# Editing a minibinder against Cmr3

A phenylalanine on one β-strand of the target lay where the starting binder's helix and last strand came together. The target was the CRISPR-associated protein Cmr3 from Sulfolobaceae, possibly a single domain of it, and the binder was an 82-residue miniprotein. All structures and binding effects described here were computed, and none was measured.

Target sequence: MSKLTLVIKPLEPLMLRSSGEFDIETKGPASYAKSLLVPRPSTIAGMLASLLYKGSNKDYWLDDIKQNIKPISDICGPLIVKDNYGYVPLRIGSVFTFLKAPLKELSKCISDKISDIISFYEDKGEDYDKIDTKISKLMSQDWTDIIAIQPRLGIGLDRSRKVTKEGMLYVANYVSINASIYVIVNGDSKEIKSALDGKISTFGGEGRLVKLHILDDEAFSCDKFEDSKPGVLLSPLPVESATRFIGEFSIIGMGFDLKNNRRKEIVKAILEGSIVINSIPINEYYSIGYGSYVRIFTK

Starting binder: MRYRVRKSFYDKDGRVLRSEITEYSPSDDALEIVFLVADEARREPEPERFRYRIYDEDGVVVGAVQMGATGKPFLVLMPRER

The two are predicted to dock like this:
């Protein structure tokens, strides 16, 4: 059992939709599928399950996924990586941005960048409306050439049929990632490499393609959230309750089993890019990648 | 504990044009209040011009909600421990 790095290299723009997820806060006139800039654990685990499938008839979909991604026992991430820099998501001031940090110094660099934000909100006498200057210092442009939304005008194609132009126009958002997506995986090194290294796979929606590589080492330090150990989430954190956090909280779906026409669990979660300090986590989803974070150290 | 929420409407220059205070039931916890406030804020005509501050019973700011133009909430919840 060892920690390896799964490197997911997009070969084309990806469709990272939340259309199979239930986000109460996004309902309304803008009912388009929610576009994501970072893949979620269900997409990563789903790809791995399809590549590693050994058959399962479990009644609980989470047990199915855990069984079908063997020999992998744990997933942590994801992190967008280019040129030995990690791009850590951050949800701050109603925006979604990325903090660039050296891959070997994520925790230290992220701590240095956001400790003033945490301290500002911990000062009970501060006017929360005066944080804008501190937020503006975090708004760099050094990721926008790497990660970008590409709106596409779609025509009436049924992807499953590939035949009929329905005469219906819609806007579909793809994400272009001119980088790699790193995921730390734990398991038998030889089995994981034999199964995954060099493979080409679909990833996310619309049959978009990626290429997989395995690195023999743990390329970055990836942890799972523990209460009172602050950090910035790389993936959603399912919780029973959330008590101290900065970012976004929502109700999300874990997926939908179209084969059995069943809905997966709907959970409360603190979303990736949020700073999390205190919560009661639902840790049963940790092994498939939920609750992954960059731990930070405050004074 | 009875939380209070100050809802403030801002002009484009950052000045408060109006505000109102709503007191919540002792049975409402802080996270539930944040959800209720975010849901209300989404329905406003110019949701990004509203900012909400959540106060505990001692008058200490323990949370905030701010809505972007796309209805994406930014939430802060930092109550006192215990």
């Amino acid at each position: 059992m060892s920690k390896l790095t799964l490197v997911i290299k997009p070969l084309e723009p990806l469709m990272l939709r939340s259309s199979g997820e239930f986000d109460i806060e996004t309902k309304g006139p803008a009912s388009y599928a929610k576009s994501l800039l970072v893949p979620r654990p269900s997409t990563i685990a789903g790809m791995l399950a399809s590549l590693l499938y050994k058959g399962s008839n479990k009644d609980y979909w989470l047990d199915d996924i855990k069984q079908n991604i063997k020999p992998i026992s744990d997933i942590c991430g994801p992190l967008i990586v280019k040129d030995n820099y990690g791009y850590v998501p951050l949800r701050i001031g109603s925006v979604f941005t990325f903090l660039k940090a050296p891959l070997k110094e994520l925790s230290k660099c992220i701590s240095d960048k956001i400790s003033d934000i945490i301290s500002f909100y911990e000062d009970k006498g501060e006017d929360y409306d005066k944080i804008d200057t501190k937020i503006s210092k975090l708004m760099s442009q050094d990721w926008t050439d790497i990660i970008a939304i590409q709106p596409r005008l779609g025509i009436g194609l049924d992807r499953s049929r590939k035949v009929t132009k329905e005469g219906m126009l819609y806007v579909a958002n793809y994400v272009s990632i001119n980088a790699s997506i790193y995921v730390i995986v734990n398991g038998d090194s030889k089995e994981i490499k034999s199964a995954l290294d060099g493979k080409i796979s679909t990833f996310g929606g619309e049959g978009r393609l990626v290429k997989l590589h395995i690195l023999d080492d743990e390329a970055f330090s990836c942890d799972k959230f523990e209460d009172s150990k602050p950090g910035v989430l790389l993936s959603p954190l399912p919780v029973e309750s959330a008590t101290r956090f900065i970012g976004e909280f929502s109700i999300i779906g874990m997926g939908f089993d179209l084969k059995n026409n069943r809905r997966k669990e709907i959970v409360k979660a603190i979303l990736e890019g949020s700073i999390v300090i205190n919560s009661i986590p639902i840790n049963e989803y940790y092994s498939i990648g939920y609750g992954s974070y960059v731990r930070i150290f405050t004074k | 504990m009875r939380y209070r929420v100050r809802k403030s409407f801002y002009d484009k220059d950052g000045r408060v044009l109006r505000s109102e205070i709503t007191e919540y039931s002792p049975s409402d916890d802080a996270l539930e209040i944040v959800f209720l406030v975010a849901d209300e804020a989404r329905r406003e005509p110019e949701p990004e011009r509203f900012r909400y501050r959540i106060y505990d019973e001692d008058g200490v700011v323990v949370g905030a909600v701010q809505m972007g133009a796309t209805g994406k909430p930014f939430l802060v919840l930092m109550p006192r421990e215990r």

That phenylalanine was target F245. Binder strand 5 paired with its strand through backbone hydrogen bonds, from binder L75 to target G247 and from binder L77 to F245 itself. Nearby, binder arginines faced target D127 and D129. All edits were to the binder, each round starting from the best design so far.

## Round 1: Q66K+F74L

The predicted outcome of Q66K+F74L was a large loss of affinity. Binder Q66, on strand 4, had only grazed target S94, while F74, on strand 5, had rested against target I92, G93, I246 and G247. The variant could not be placed reliably on the target. Leucine may have covered that patch less well than a flat ring, though the lysine could also have contributed. Neither edit was kept.

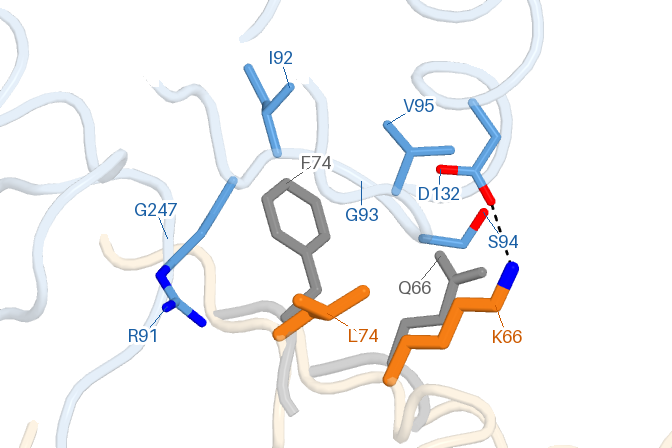
F74L and Q66K near target I92, G93, S94 and G247, with old side chains gray, new ones orange and target residues blue. Each close-up shows one of several predicted models, with close polar atoms joined by dashes; the text goes by what most predictions agree on, which may be fewer bonds.

## Round 2: F35Y+V62Y

F35Y+V62Y seemed, in the model, to hurt binding. On the binder helix, Y35 lay against target F249 just as phenylalanine had. On strand 4, V62 had brushed target Y128, but Y62 found no lasting partner. Binder R51 also lost its packing and salt bridge with target D129, which may explain the decline. The pair was dropped.

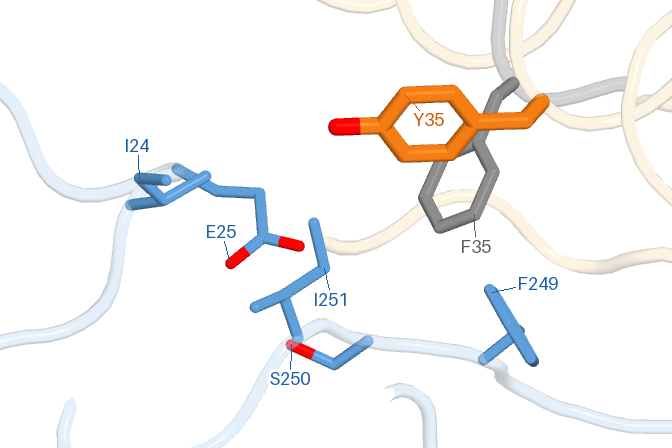
F35Y beside target E25, F249 and I251.

## Round 3: L31M+P73H

With L31M+P73H, predicted binding worsened sharply. Binder L31, on the helix, had fitted against target A242, F245 and F249, and P73, on strand 5, had lightly touched target G247 and E248. No dependable binding mode emerged. Proline restricts the backbone, so replacing it may have loosened the pairing strand, but a more flexible side chain at 31 was another possible cause. Both edits were discarded.

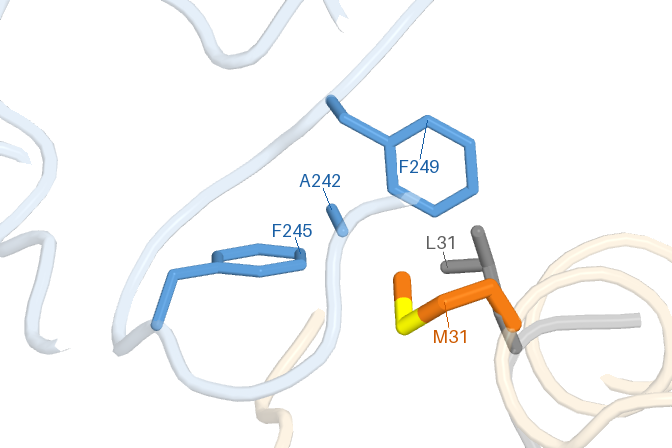
L31M beside target A242, F245 and F249.

## Round 4: L31K+F74D+L77M

When L31K+F74D+L77M was modeled, the complex was strongly destabilized. Binder L31 and F74 had covered largely nonpolar patches, and L77 had lain against target T243 and F245. The variant's position was too uncertain to read contacts from. Burying charges without partners is costly, which made K31 and D74 plausible causes. None of the edits was retained.

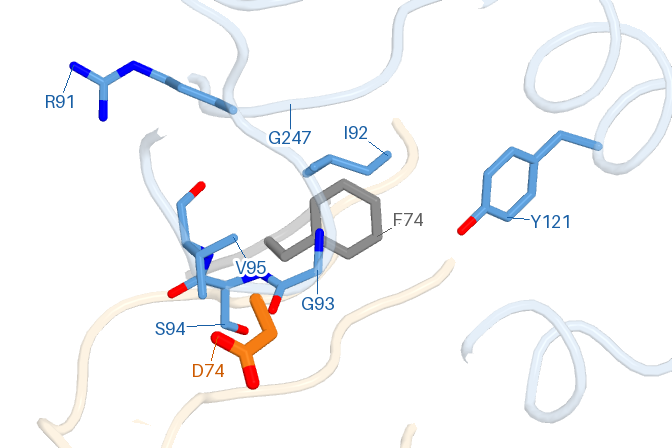
F74D near target I92, G93 and G247, with the variant laid onto the earlier design's pose.

## Round 5: R42M+K72H

For R42M+K72H, the prediction was a gain of affinity. Binder K72, on strand 5, had sat close to the like charge of target K34, whereas H72 packed against target E248. On the helix, R42 had touched target E25 and hydrogen-bonded to its backbone, and M42 made no consistent contact at this stage. Binder M78 also lost a backbone hydrogen bond to target K124. Relief of repulsion by the mostly neutral histidine may have outweighed these losses. This became the best design so far.

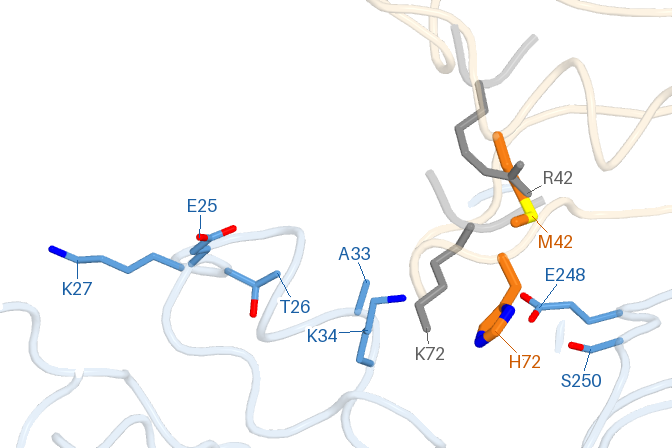
K72H and R42M near target E25, K34 and E248.

## Round 6: R51E+P79G

R51E+P79G appeared to hurt predicted binding badly. Binder R51, on strand 3, had formed a salt bridge with target D129, and P79, in the tail, had leaned on target R244. The model settled on no trustworthy arrangement. Glutamate probably turned attraction into repulsion, while glycine may have made the tail too mobile. The pair was set aside.

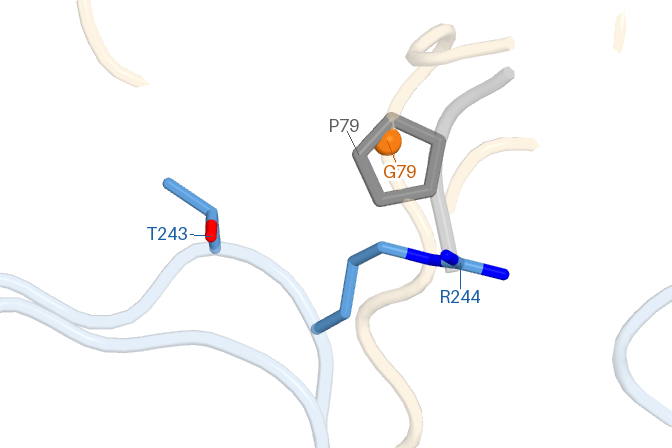
P79G beside target T243 and R244.

## Round 7: R53D+A69K

Computed binding fell steeply with R53D+A69K. Binder R53, on strand 3, had been salt-bridged to target D129, and A69, in a loop, had shared a backbone hydrogen bond with target S94. This variant also lacked a reliable placement. Aspartate presumably suited the acidic patch poorly, and lysine may have crowded the close approach of the loops. Neither edit went forward.

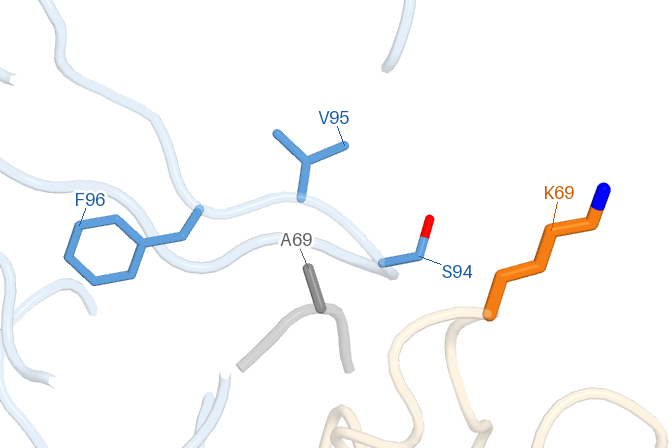
A69K near target S94, V95 and F96, with the variant laid onto the earlier design's pose.

## Round 8: Y10K+L75F

Modeling Y10K+L75F gave a much less stable complex. On binder strand 1, K10 replaced tyrosine's hydrogen bond to target D129 with a salt bridge. F75 kept leucine's backbone bond and its packing on target F245 and F249, and added target E248. Binder A69 gained contacts with target F96 and E248, and binder H72 with target E21, but binder L31 lost target F245. The larger ring may have displaced the helix, although the contacts did not account for so large a drop. The edits were dropped.

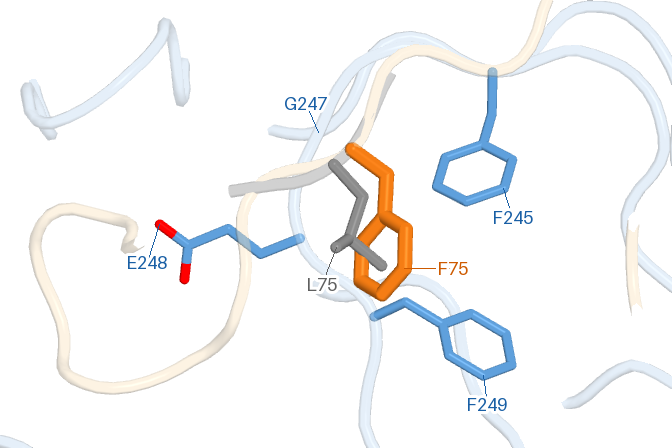
L75F among target F245, G247, E248 and F249.

## Round 9: M78I+E81D

A large loss of affinity was predicted for M78I+E81D. Binder M78, just past strand 5, had reached target Y121, E122, R244 and I277. Isoleucine kept Y121 and E122 and gained target I246, but lost R244 and I277. In the binder tail, D81 preserved the salt bridge to target R244. Isoleucine's branching next to the backbone may have fitted poorly, though its effect was not isolated. Both edits were left behind.

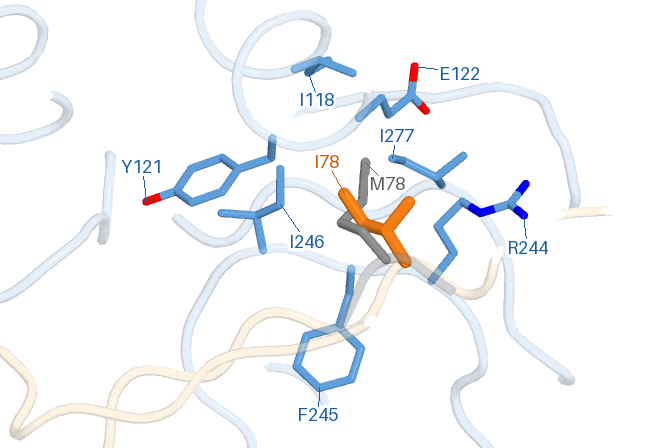
M78I among target Y121, E122, R244, I246 and I277.

## Round 10: L31F+V61L+Q66R

L31F+V61L+Q66R seemed to help binding in the model. Binder F31 kept leucine's contacts with target S241, A242, F245 and F249 and extended to K268. Binder L61, in a loop, lay on target Y128 as valine had. Where glutamine had skimmed target G93 and S94, R66 packed on G93 and formed salt bridges with target D129 and D132.

Binder F35, R53 and A69 also picked up target K268, D127 and F96, respectively. Better charge pairing and broader nonpolar coverage were both plausible reasons for the gain. All three edits entered the best design so far.

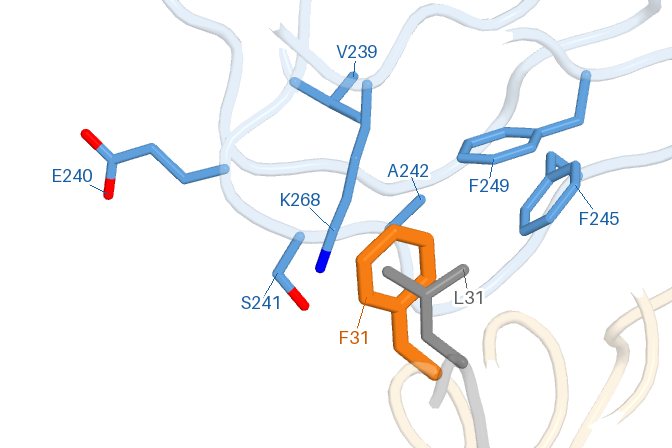
L31F near target A242, F245, F249 and K268.

## Round 11: A41L+L77F

With A41L+L77F, predicted binding improved. Binder position 41, on the helix, had no regular target contact before or after. F77 retained leucine's packing on target T243 and F245 and the backbone bond to F245. The helix contacts shifted: binder F31 left target S241, A242 and F245 for V239, while binder F35 gained V239 and F245. The new ring may have reorganized this nonpolar cluster, or L41 may have acted within the binder. Both were carried forward.

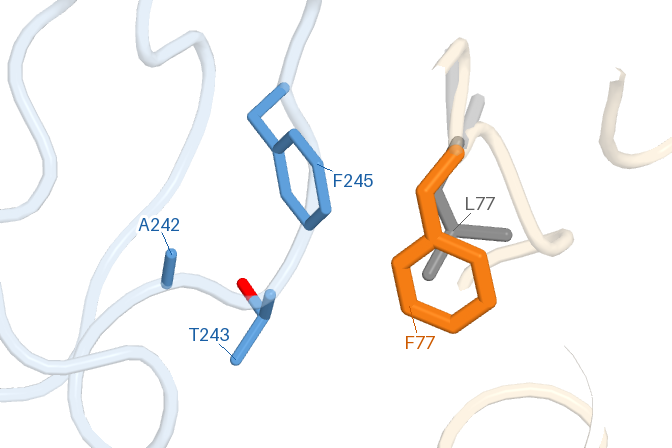
L77F beside target A242, T243 and F245.

## Round 12: P73D+F77M

When P73D+F77M was modeled, the complex was greatly weakened. Binder P73 had by now formed a backbone hydrogen bond with target F249, and F77 had one with target F245. The variant yielded no credible bound structure. Aspartate favors strands poorly and may have been repelled by target E248. Methionine at 77 had also featured in round 4, but was never tested alone. The pair was discarded.

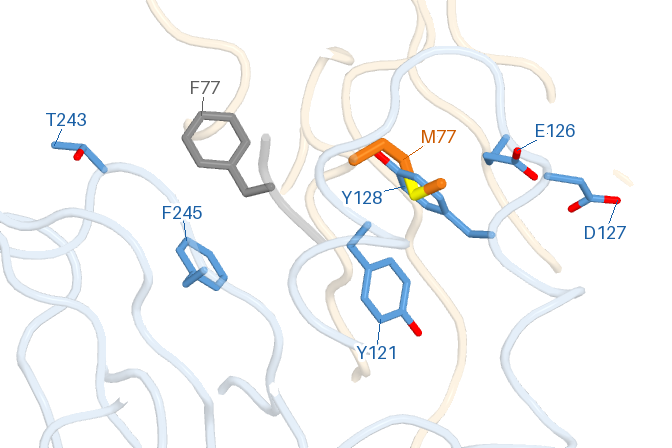
F77M near target T243 and F245, with the variant laid onto the earlier design's pose.

## Round 13: R66Q+P73A+E81G

The predicted result of R66Q+P73A+E81G was a loss of affinity. Restoring glutamine at binder position 66 removed the salt bridges to target D129 and D132, and G81 gave up the packing and salt bridge with target R244. A73 kept the backbone bond to target F249, so that bond did not require proline. Binder F31 moved from target V239 to S241, A242 and F249, and binder F35 lost V239 and F245. The missing charge pairs were a likely cause. No edit was kept.

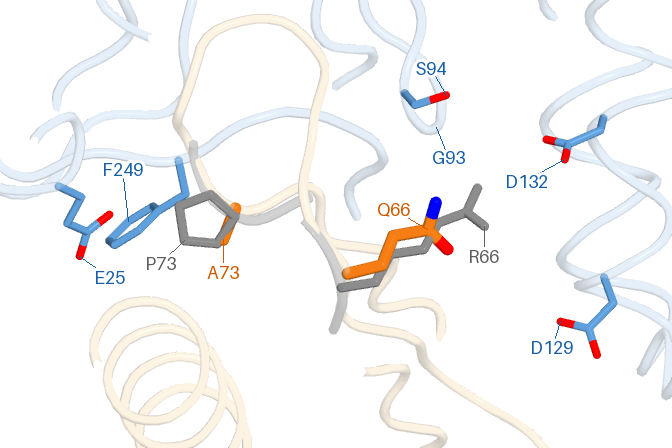
P73A and R66Q near target G93, D129, D132 and F249.

## Round 14: H72N+M78L

H72N+M78L seemed to matter little for predicted binding. Binder H72 had packed against target D23, E248, S250 and L271, whereas N72 packed only on E248 and hydrogen-bonded to it and S250. Binder L78 kept target Y121 and R244 but lost E122, I246 and I277. Binder F74 gained target Y121, while the salt bridges from binder R51 to target D132 and binder E81 to target R244 disappeared. Gains and losses may have canceled, and the best design so far stayed unchanged.

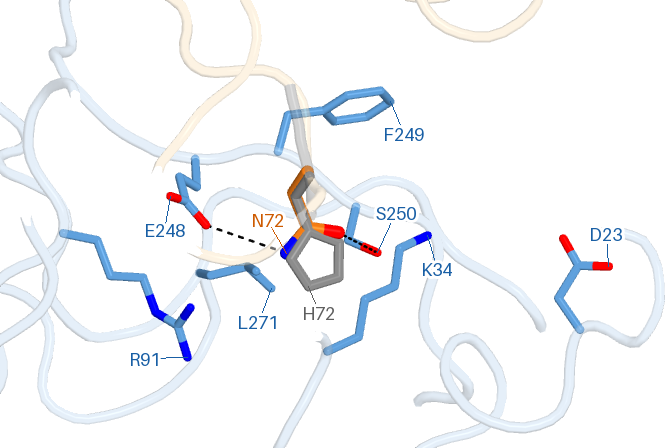
H72N near target D23, E248, S250 and L271.

## The final design

The best design overall came from round 11 and carried L31F+A41L+R42M+V61L+Q66R+K72H+L77F. It was predicted to bind far better than the start, with a confidently modeled interface.

Final binder: MRYRVRKSFYDKDGRVLRSEITEYSPSDDAFEIVFLVADELMREPEPERFRYRIYDEDGVLVGAVRMGATGHPFLVFMPRER

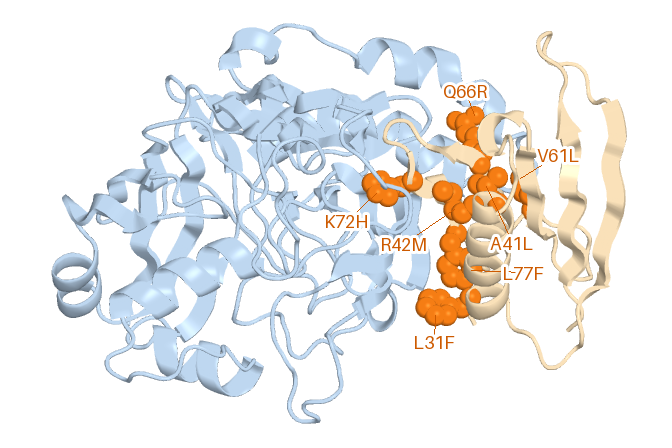
The whole final complex, with the target pale blue, the binder pale orange and side chains that differ from the start as orange spheres.

## What the target wanted from a binder

The predictions favored a strand at binder positions 73–77 paired with target F245, G247 and F249, and dressed with nonpolar side chains: F74 against target I92 and I246, L75 against F245 and F249, V76 against Y121 and Y128, and F77 against T243 and F245. Binder F31 and F35 extended this cluster to target V239, and M78 reached toward target Y121 and I277.

Around that core, they favored arginines at binder positions 51, 53 and 66, facing target D127, D129 and D132. A neutral polar residue, histidine or asparagine, suited binder position 72 near target K34, and binder P79 and E81 met target R244.

Disfavored variants included those with acids at binder 51, 53 or 73, charges at 31 or 74, lysine at 69, phenylalanine at 75, methionine at 77 or isoleucine at 78. Because edits always came in groups, these preferences remained inferences, and added contacts alone did not guarantee better predicted binding.